The starting design was a 78-residue helical minibinder directed at a UBP-type domain-containing protein from the Terrabacteria group.

Target sequence: MTDQQTAPPPSGTGCVECLEGGGWWWHLRRCVECGHVGCCDSSPEQHASRHARDAGHAVATSFEPGEDWFWDYKAGASARRVPLSPPFSRPEDQPAPGPEGKVPPDWKSLLHRG

Starting binder sequence: NPVLEELDLYMLNMRGGEDQMTALAFIRRQMRRQSPGQRRRLKARVRRYVRENPGFYAGFVRHARENFPRLYRRIFLQ

Co-folded model of the target and the binder:
């Protein structure tokens, strides 16, 4: 009864793999399947799209405050909204990029570009 | 101007469709919240980016049209 409407909660407020490995992120995405929080495709490590490929969890949503879009990494297209459990974003007072202390001063020059 | 500085980061650092959605969400938020003068400057800057590099921004424009249709009309048709 309760499971039809609730995706798992997010894993935390930062990119799981960056926090484990000492990396940094610009923006965050949340896997709608398992709640994995990973760094965006402009970030050096691109953990959200890697998670989508490695776990077979194609759809993520933005974990940034004030954003409500969904993305299908397999299709390369926007996806339909799914119900989520809170929290819906990282805290508003948490800086982007993050985490504090790991972001290099020249981080803007280190972003991936299309 | 911090809004335009942040816009420049998004517009210059798009990798592909996921990043285009973030940029469009940011632009939509600012078009809703900023003064008329700031909205006019934001609109003009976005249009300049697209005009000066139309191939690079083709996907951005397509996602604007498909996923943010009111924003698309406001930026590009008005």
């Amino acid at each position: 009864m309760t499971d039809q409407q609730t995706a798992p909660p997010p894993s935390g407020t930062g990119c799981v793999e960056c926090l484990e490995g000492g990396g940094w992120w610009w923006h965050l995405r949340r896997c709608v399947e398992c709640g994995h929080v990973g760094c965006c495709d402009s970030s050096p490590e691109q953990h959200a799209s890697r998670h989508a490929r490695d776990a077979g969890h194609a759809v993520a949503t933005s974990f940034e405050p004030g954003e409500d879009w969904f993305w299908d990494y397999k299709a390369g297209a926007s996806a339909r909204r799914v119900p989520l459990s809170p929290p819906f974003s990282r805290p508003e007072d948490q800086p982007a990029p993050g985490p504090e202390g790991k972001v290099p001063p020249d981080w803007k020059s280190l972003l991936h570009r299309g | 101007n911090p809004v335009l500085e942040e816009l420049d980061l998004y517009m210059l650092n798009m990798r592909g469709g996921e990043d285009q959605m973030t940029a469009l969400a940011f632009i939509r938020r600012q078009m809703r919240r900023q003064s008329p003068g700031q909205r006019r400057r934001l609109k003009a800057r976005v249009r300049r980016y697209v005009r000066e590099n139309p191939g690079f921004y083709a996907g951005f424009v397509r996602h604007a049209r498909e996923n943010f249709p009111r924003l698309y009309r406001r930026i590009f048709l008005q």

All structures and binding outcomes here were computed, and none was measured.

From the binder's first helix, Leu9 and Tyr10 lay against target Trp26, and the following loop ran beside the target's C-terminal tail. The second helix set Glu18 and Met21 against target Trp69 and Trp71, while its Asp19 and Thr22 hydrogen-bonded to target Ser42 and Arg29, respectively. The fourth helix added contacts with target Trp71 and Ser78. Each trial edited the best design so far, called the parent.

## Trial 1: Leu12Gly and Thr22Leu

Carrying Leu12Gly and Thr22Leu, the binder was predicted to bind far worse than the parent. Leu22 rested against target His27 but could not replace threonine's hydrogen bond to target Arg29. Binder Leu12 had only grazed the target, yet its neighbours Tyr10 and Asn13 lost hydrogen bonds, so flexible glycine may have unsettled the end of the first helix. Neither edit was kept.

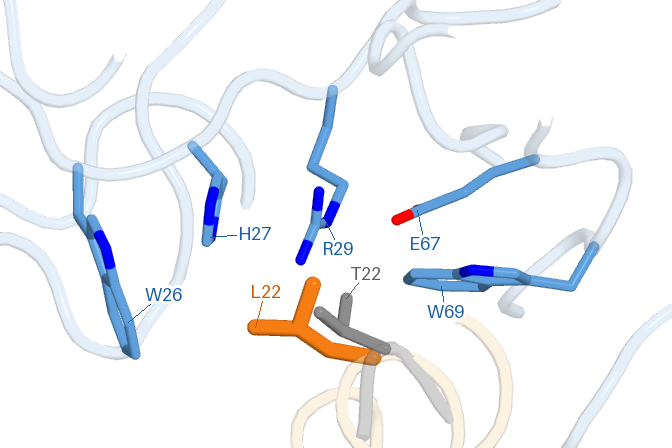
Thr22Leu, with the old side chain in gray, the new one in orange, and target residues including His27 and Arg29 in blue. Each close-up shows one of several predicted models, with close polar atoms joined by dashes; some don't hold up in repeat predictions, and the text doesn't count them.

## Trial 2: Met14Ser and Glu18Pro

Should Met14Ser and Glu18Pro be adopted, the prediction ran, the target would be held more tightly. Pro18 gave up glutamate's salt bridge to target Arg29 but stayed against target Trp69, Trp71 and Tyr73, and removed a negative charge beside target Asp41. In the binder's loop, Ser14 lost a backbone hydrogen bond to target Gly114, while Arg15 gained one to target Ser42. Proline often suits the start of a helix, but the gain could not be assigned to either edit alone. This variant became the parent.

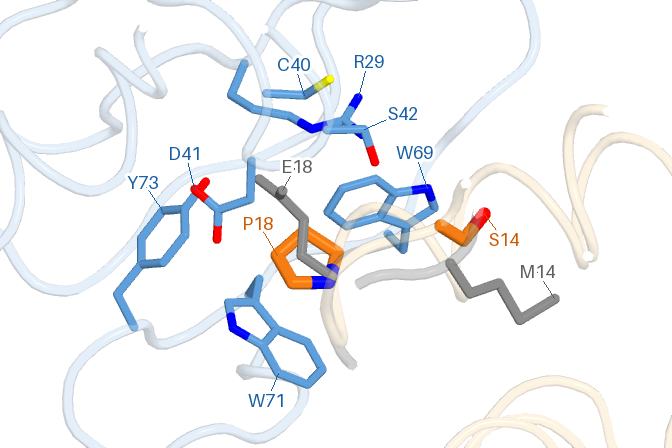
Glu18Pro and Met14Ser beside target Arg29, Asp41, Ser42, Trp69 and Trp71.

## Trial 3: Arg15His and Thr22His

Under Arg15His and Thr22His, computed affinity held steady. Binder His15 let go of target Asp41 and Ser42 but remained on the tail. Binder His22 hydrogen-bonded to target His27 and Glu67, suggesting that a larger polar ring could fit there. The parent stayed.

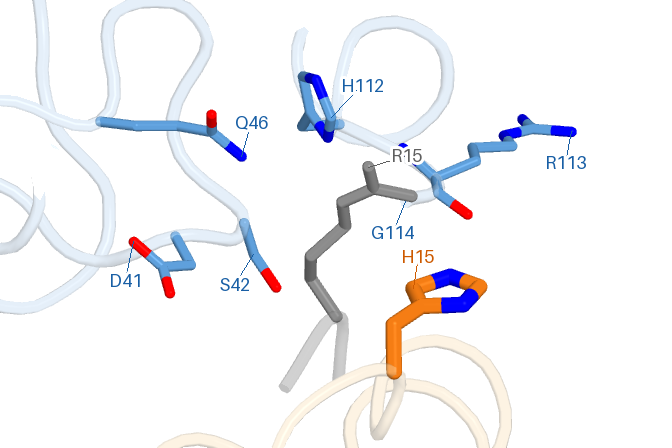
Arg15His near target Asp41, Ser42, His112 and Arg113.

## Trial 4: Pro18Tyr and Thr22Ile

With Pro18Tyr and Thr22Ile, the binder's modelled hold loosened greatly, and the pair was dropped. The variant could not be placed reliably on the target, leaving no new contacts to interpret. Tyrosine may have crowded the aromatic patch where proline sat, and isoleucine lacked the hydroxyl for threonine's bonds to target Arg29 and Glu67.

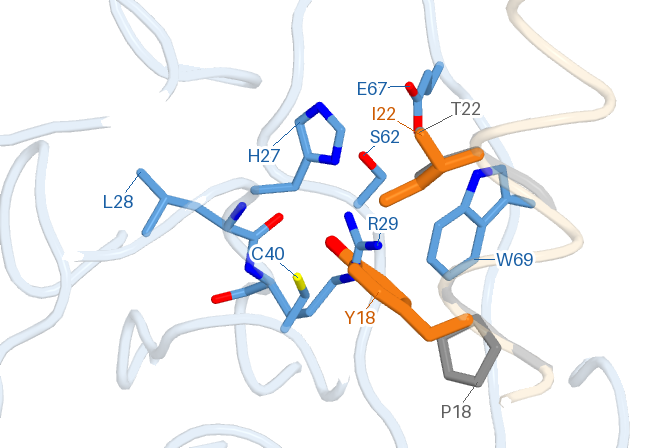
Pro18Tyr and Thr22Ile laid onto the parent's pose, with target His27, Arg29, Glu67 and Trp69.

## Trial 5: Pro18Glu and Thr22Ser

Carrying Pro18Glu and Thr22Ser, the binder was expected to bind like the parent. Glu18 recovered its salt bridge to target Arg29 but again sat near target Asp41, so attraction and repulsion may have offset each other. Ser22 lost threonine's hydrogen bonds, while the binder's own Arg29 paired with target Glu67. The parent was retained.

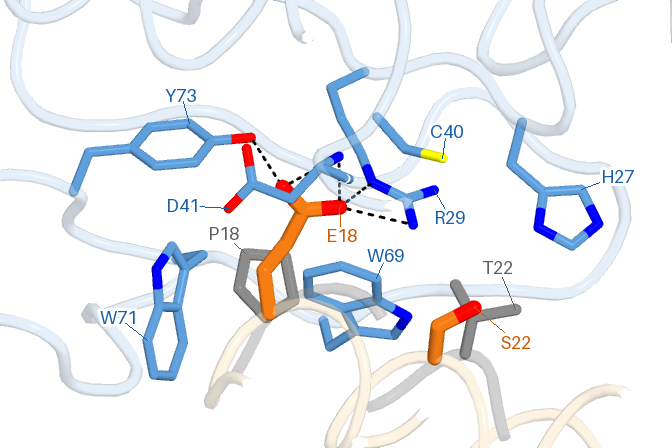
Pro18Glu and Thr22Ser among target His27, Arg29, Asp41 and Trp69.

## Trial 6: Leu9Ala and Tyr10Ile

Were Leu9Ala and Tyr10Ile adopted, the target would be held more weakly, according to the prediction. The short Ala9 no longer reached target Trp107, and Ile10 lost tyrosine's contact and hydrogen bond with target His27. Both still met target Trp26, but probably covered this aromatic surface less fully. The edits were discarded.

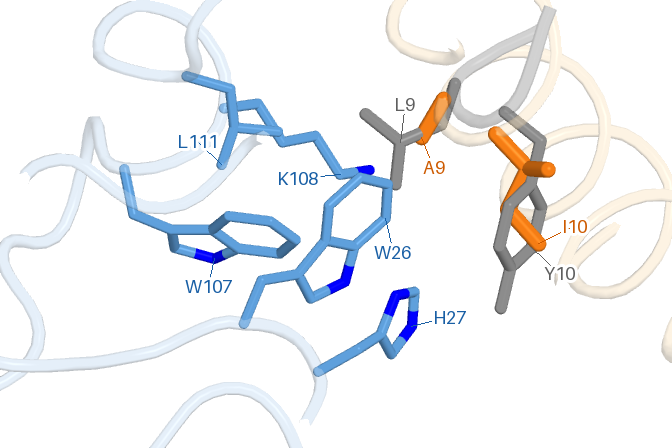
Leu9Ala and Tyr10Ile with target Trp26, His27 and Trp107.

## Trial 7: Tyr10Gln and Asp19Arg

Under Tyr10Gln and Asp19Arg, predicted affinity stayed about level. Gln10 touched target Trp26 but not His27. The charge reversal at binder position 19 removed a salt bridge to target Arg29, yet the long arginine still bonded to target Ser42 and reached the backbone of target His112 and Gly114. These new bonds may have balanced the losses, and the parent stood.

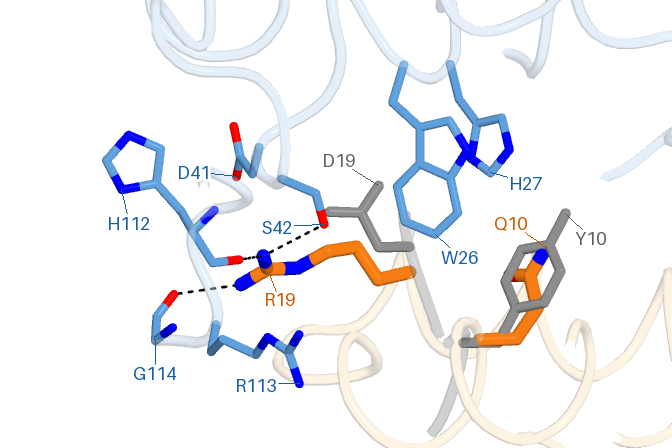
Asp19Arg and Tyr10Gln with target Trp26, Ser42, His112 and Gly114.

## Trial 8: Thr22Gln and Ala25Arg

With Thr22Gln and Ala25Arg, the computed hold loosened sharply. Gln22 kept a hydrogen bond to target Arg29 but lost the one to target Glu67. Where alanine had simply rested on Glu67, Arg25 formed salt bridges to it and to target Asp68. However, binder Arg28 lost its own bridge to Asp68, and binder Tyr10 its bond to target His27. The two arginines may have competed, though the contacts did not explain so large a fall. Neither edit went forward.

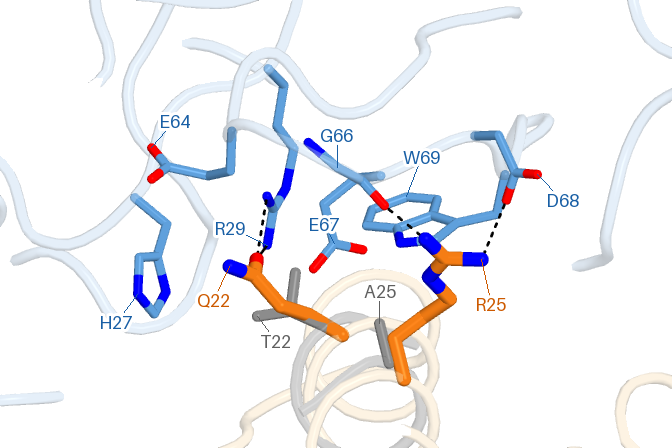
Thr22Gln and Ala25Arg facing target Arg29, Glu67, Asp68 and Trp69.

## Trial 9: Arg15Ala and Ala25Ile

Carrying Arg15Ala and Ala25Ile, the binder was predicted to bind worse than the parent, which stayed in place. Ala15 kept most of arginine's contacts but lost the hydrogen bond to the backbone of target Arg113. Ile25 added contact with target Trp69, while binder Tyr10 and Thr22 each lost an interaction with target His27, perhaps because the extra bulk shifted the binder.

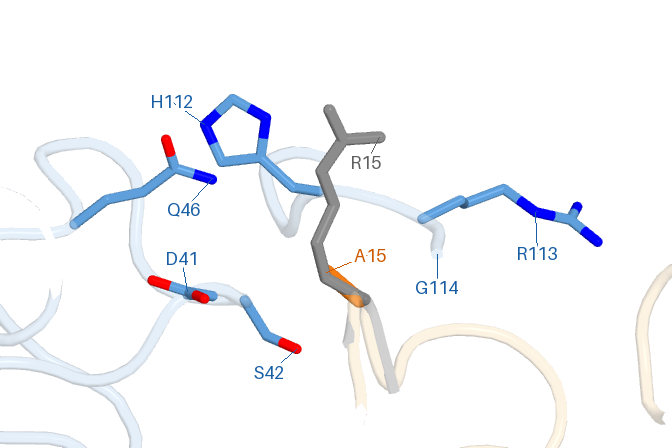
Arg15Ala beside target Asp41, Ser42, His112 and Arg113.

## Trial 10: Gly17Tyr and Asp19Phe

Should Gly17Tyr and Asp19Phe be adopted, the target was expected to be held far more weakly. Both rings found partners: Tyr17 met target Trp69, Trp71 and Ser78, where glycine had made little contact, and Phe19 met target Trp26 and His27. But aspartate's bonds to target Arg29 and Ser42 vanished, possibly leaving polar groups unsatisfied beside a nonpolar ring. The pair was rejected.

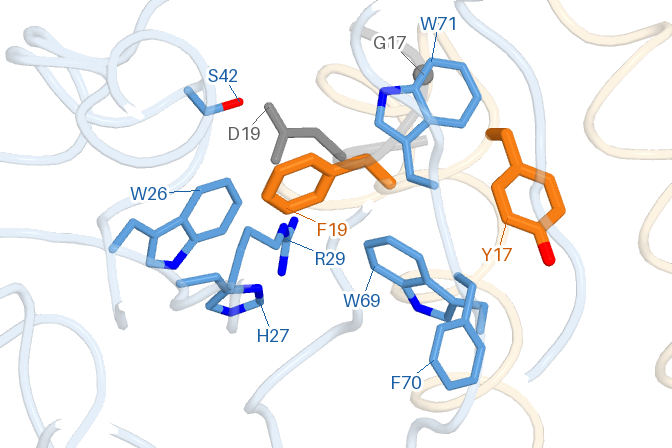
Asp19Phe and Gly17Tyr with target Trp26, Arg29, Ser42 and Trp71.

## Trial 11: Asp19Gln and Thr22Ala

Under Asp19Gln and Thr22Ala, predicted affinity went up. Gln19 surrendered the salt bridge to target Arg29 but kept a hydrogen bond to target Ser42 and reached the backbone of target His112 and Arg113. Binder Leu12 and Arg15 also bonded to Arg113 through their backbones. Ala22 only brushed the target, so better anchoring of the tail plausibly outweighed the loss of threonine's hydrogen bonds. Both edits passed into the new parent.

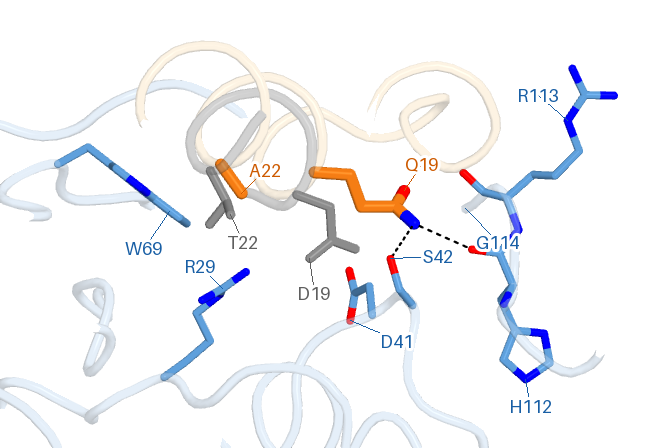
Asp19Gln and Thr22Ala with target Arg29, Ser42, His112 and Arg113.

## Trial 12: Gly17Gln and Met21Arg

With Gly17Gln and Met21Arg, the modelled hold became much looser, and no dependable binding arrangement emerged. Binder Met21 had lain across target Trp69 and Trp71, where a charged group may have fitted poorly. Replacing binder Gly17, which only skimmed Trp71, could also have been responsible. Both edits were set aside.

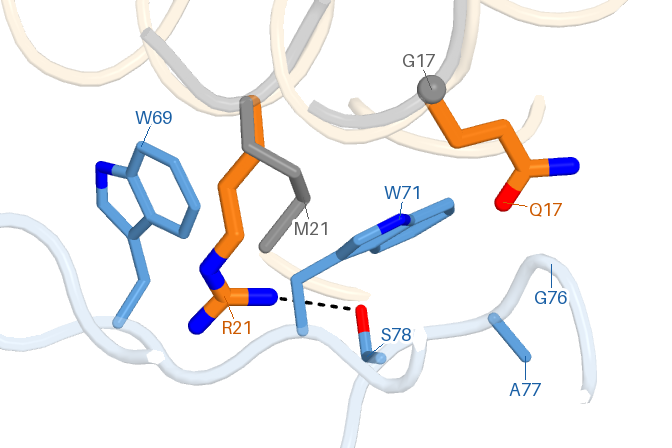
Met21Arg and Gly17Gln with target Trp69, Trp71 and Ser78.

## Trial 13: Pro18Glu and Tyr49Arg

Carrying Pro18Glu and Tyr49Arg, the binder was computed to bind much like the parent. Binder position 49, in the third helix, made no lasting target contact with either side chain, so this was nearly a test of position 18 alone. Glu18 again bonded to target Arg29 and Tyr73 while approaching the like charge of target Asp41, with no apparent net advantage. The parent kept its proline and tyrosine.

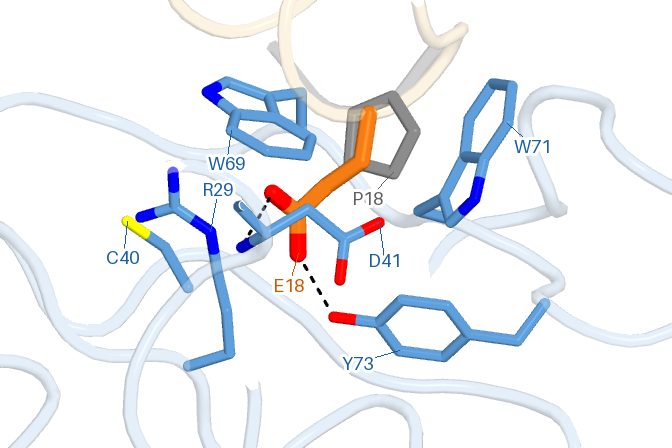
Pro18Glu among target Arg29, Asp41, Trp69, Trp71 and Tyr73.

## Trial 14: Tyr10Met and Asn13Arg

Were Tyr10Met and Asn13Arg adopted, the predicted grip on the target would be weaker. Met10 stayed on target Trp26 but lost His27. Arg13 gained a bond to the backbone of target Lys108, but brought positive charge close to target Arg113. Repulsion there might explain why binder Leu12, Arg15 and Gln19 lost hydrogen bonds to the tail. The parent remained.

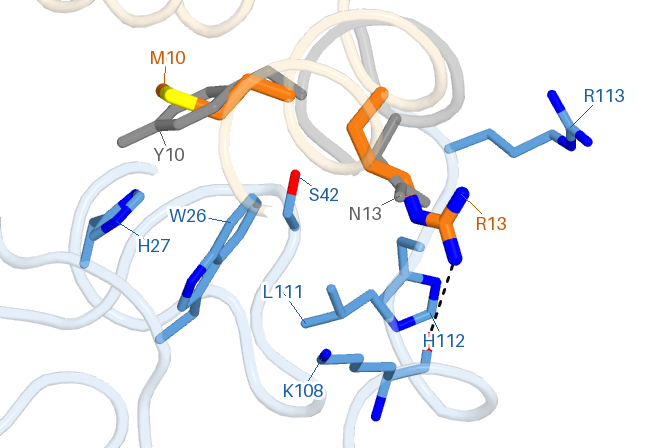
Asn13Arg and Tyr10Met near target Trp26, His27, Lys108 and Arg113.

## Trial 15: Gln19Asn and Arg28Asn

Under Gln19Asn and Arg28Asn, expected affinity held steady. The shorter Asn19 bonded to target Arg29 and Ser42 and left the tail, where binder Ser14 gained a backbone bond to target Arg113. Asn28 lost arginine's salt bridge to target Asp68, suggesting that this bridge was dispensable here. The edits were not carried forward.

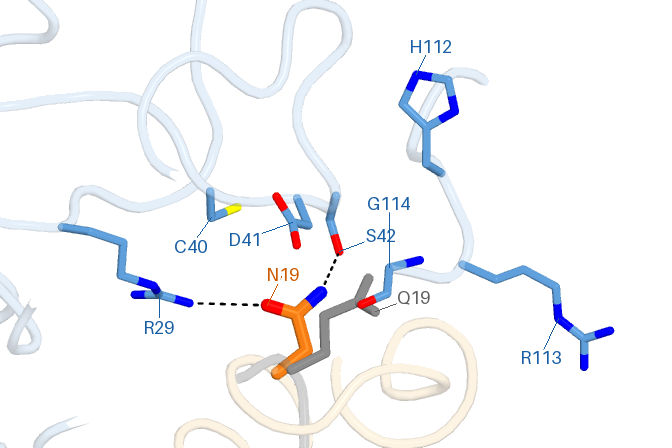
Gln19Asn with target Arg29, Ser42, His112 and Arg113.

## Trial 16: Arg15Pro and His63Leu

With Arg15Pro and His63Leu, the predicted hold was essentially unchanged. Pro15 gave up the backbone bond to target Arg113 and settled against target Asp41, Ser42 and His112, apparently an acceptable alternative for the loop. In the fourth helix, Leu63 covered target Trp71 as histidine had. The parent was kept.

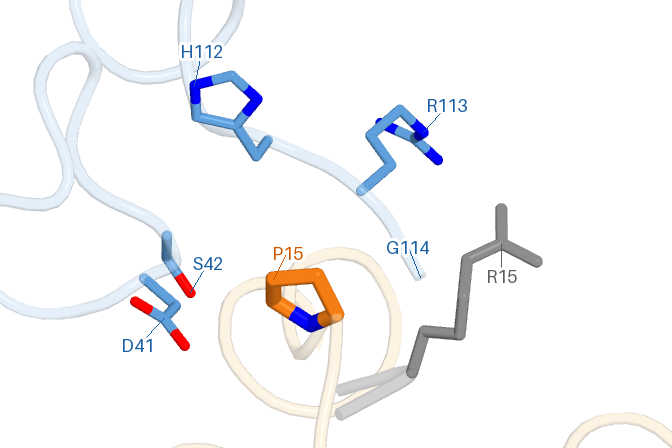
Arg15Pro beside target Asp41, Ser42, His112 and Arg113.

## Trial 17: Leu9Tyr and Tyr10Trp

Carrying Leu9Tyr and Tyr10Trp, the binder was expected to bind far worse than the parent. Despite its size, Tyr9 lost leucine's contacts with target Trp107 and Lys108. Trp10 still lay against target Trp26 and His27, but without the hydrogen bond. Shape seemed to matter more here than added aromatic surface, and both edits were dropped.

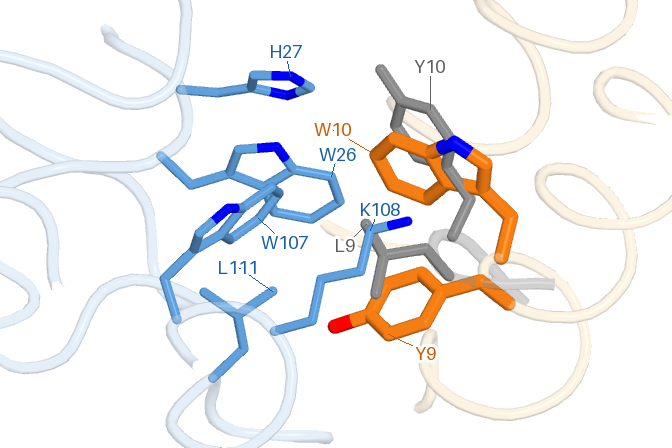
Leu9Tyr and Tyr10Trp with target Trp26, His27, Trp107 and Lys108.

## Trial 18: Asn13Arg and Pro18Glu

Should Asn13Arg and Pro18Glu be adopted, the target was predicted to be held about equally tightly. Glu18 made its familiar contacts around target Arg29 and Asp41. Arg13 kept asparagine's contact with target Leu111 and bonded to the backbone of target Lys108, this time without a close approach to the charge of target Arg113. These additions may have offset hydrogen bonds lost by binder Tyr10, Leu12 and Gln19. The parent stood.

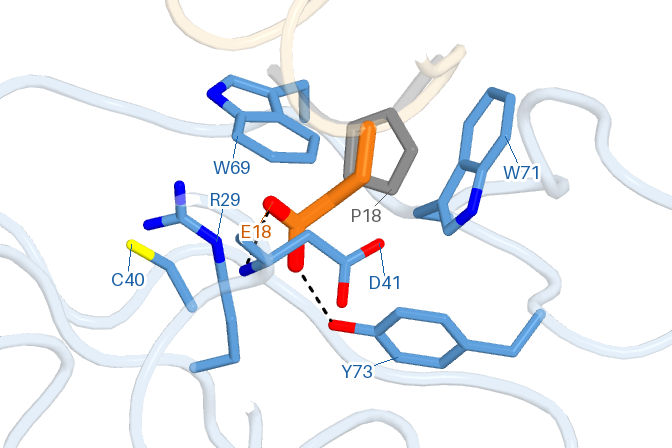
Pro18Glu with target Arg29, Cys40, Asp41 and Tyr73.

## The resulting design

The best design came from trial 11 and carried Met14Ser, Glu18Pro, Asp19Gln and Thr22Ala. It was predicted to bind far better than the start, with a confidently modelled interface.

Final binder sequence: NPVLEELDLYMLNSRGGPQQMAALAFIRRQMRRQSPGQRRRLKARVRRYVRENPGFYAGFVRHARENFPRLYRRIFLQ

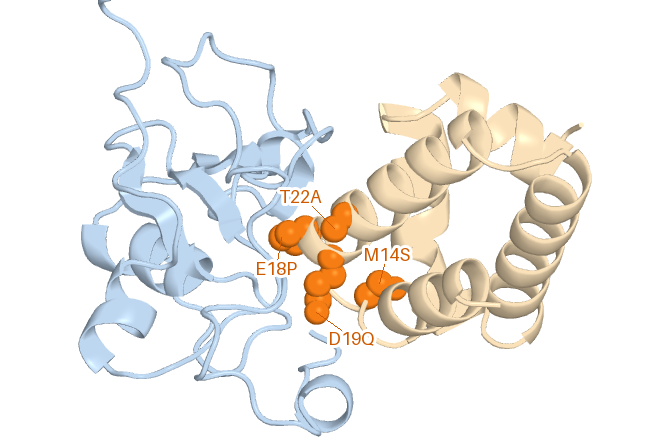
The whole final complex, with the target in pale blue, the binder in pale orange and side chains that differ from the start as orange spheres.

Because edits came in pairs, preferences at single positions remained inferences. On the target's Trp26 surface, the predictions favored binder Leu9 and Tyr10: shrinking or enlarging both fared poorly, although Gln10 was tolerated alongside Arg19. Against target Trp69 and Trp71, they favored nonpolar Met21 with either proline or glutamate at binder position 18, and both variants that replaced binder Gly17 fell far behind.

Near target Ser42 and the tail, the predictions favored a hydrogen-bonding side chain at binder position 19, best seen as glutamine paired with Ala22, supported by backbone bonds from binder residues 12 and 15. Serine and histidine were tolerated at binder position 22, whereas leucine, isoleucine and glutamine appeared only in much poorer variants. The changes to avoid, on these predictions, were large aromatic rings at binder positions 17 to 19, a charge at 21, extra bulk at 25, and positive charge pressed against target Arg113.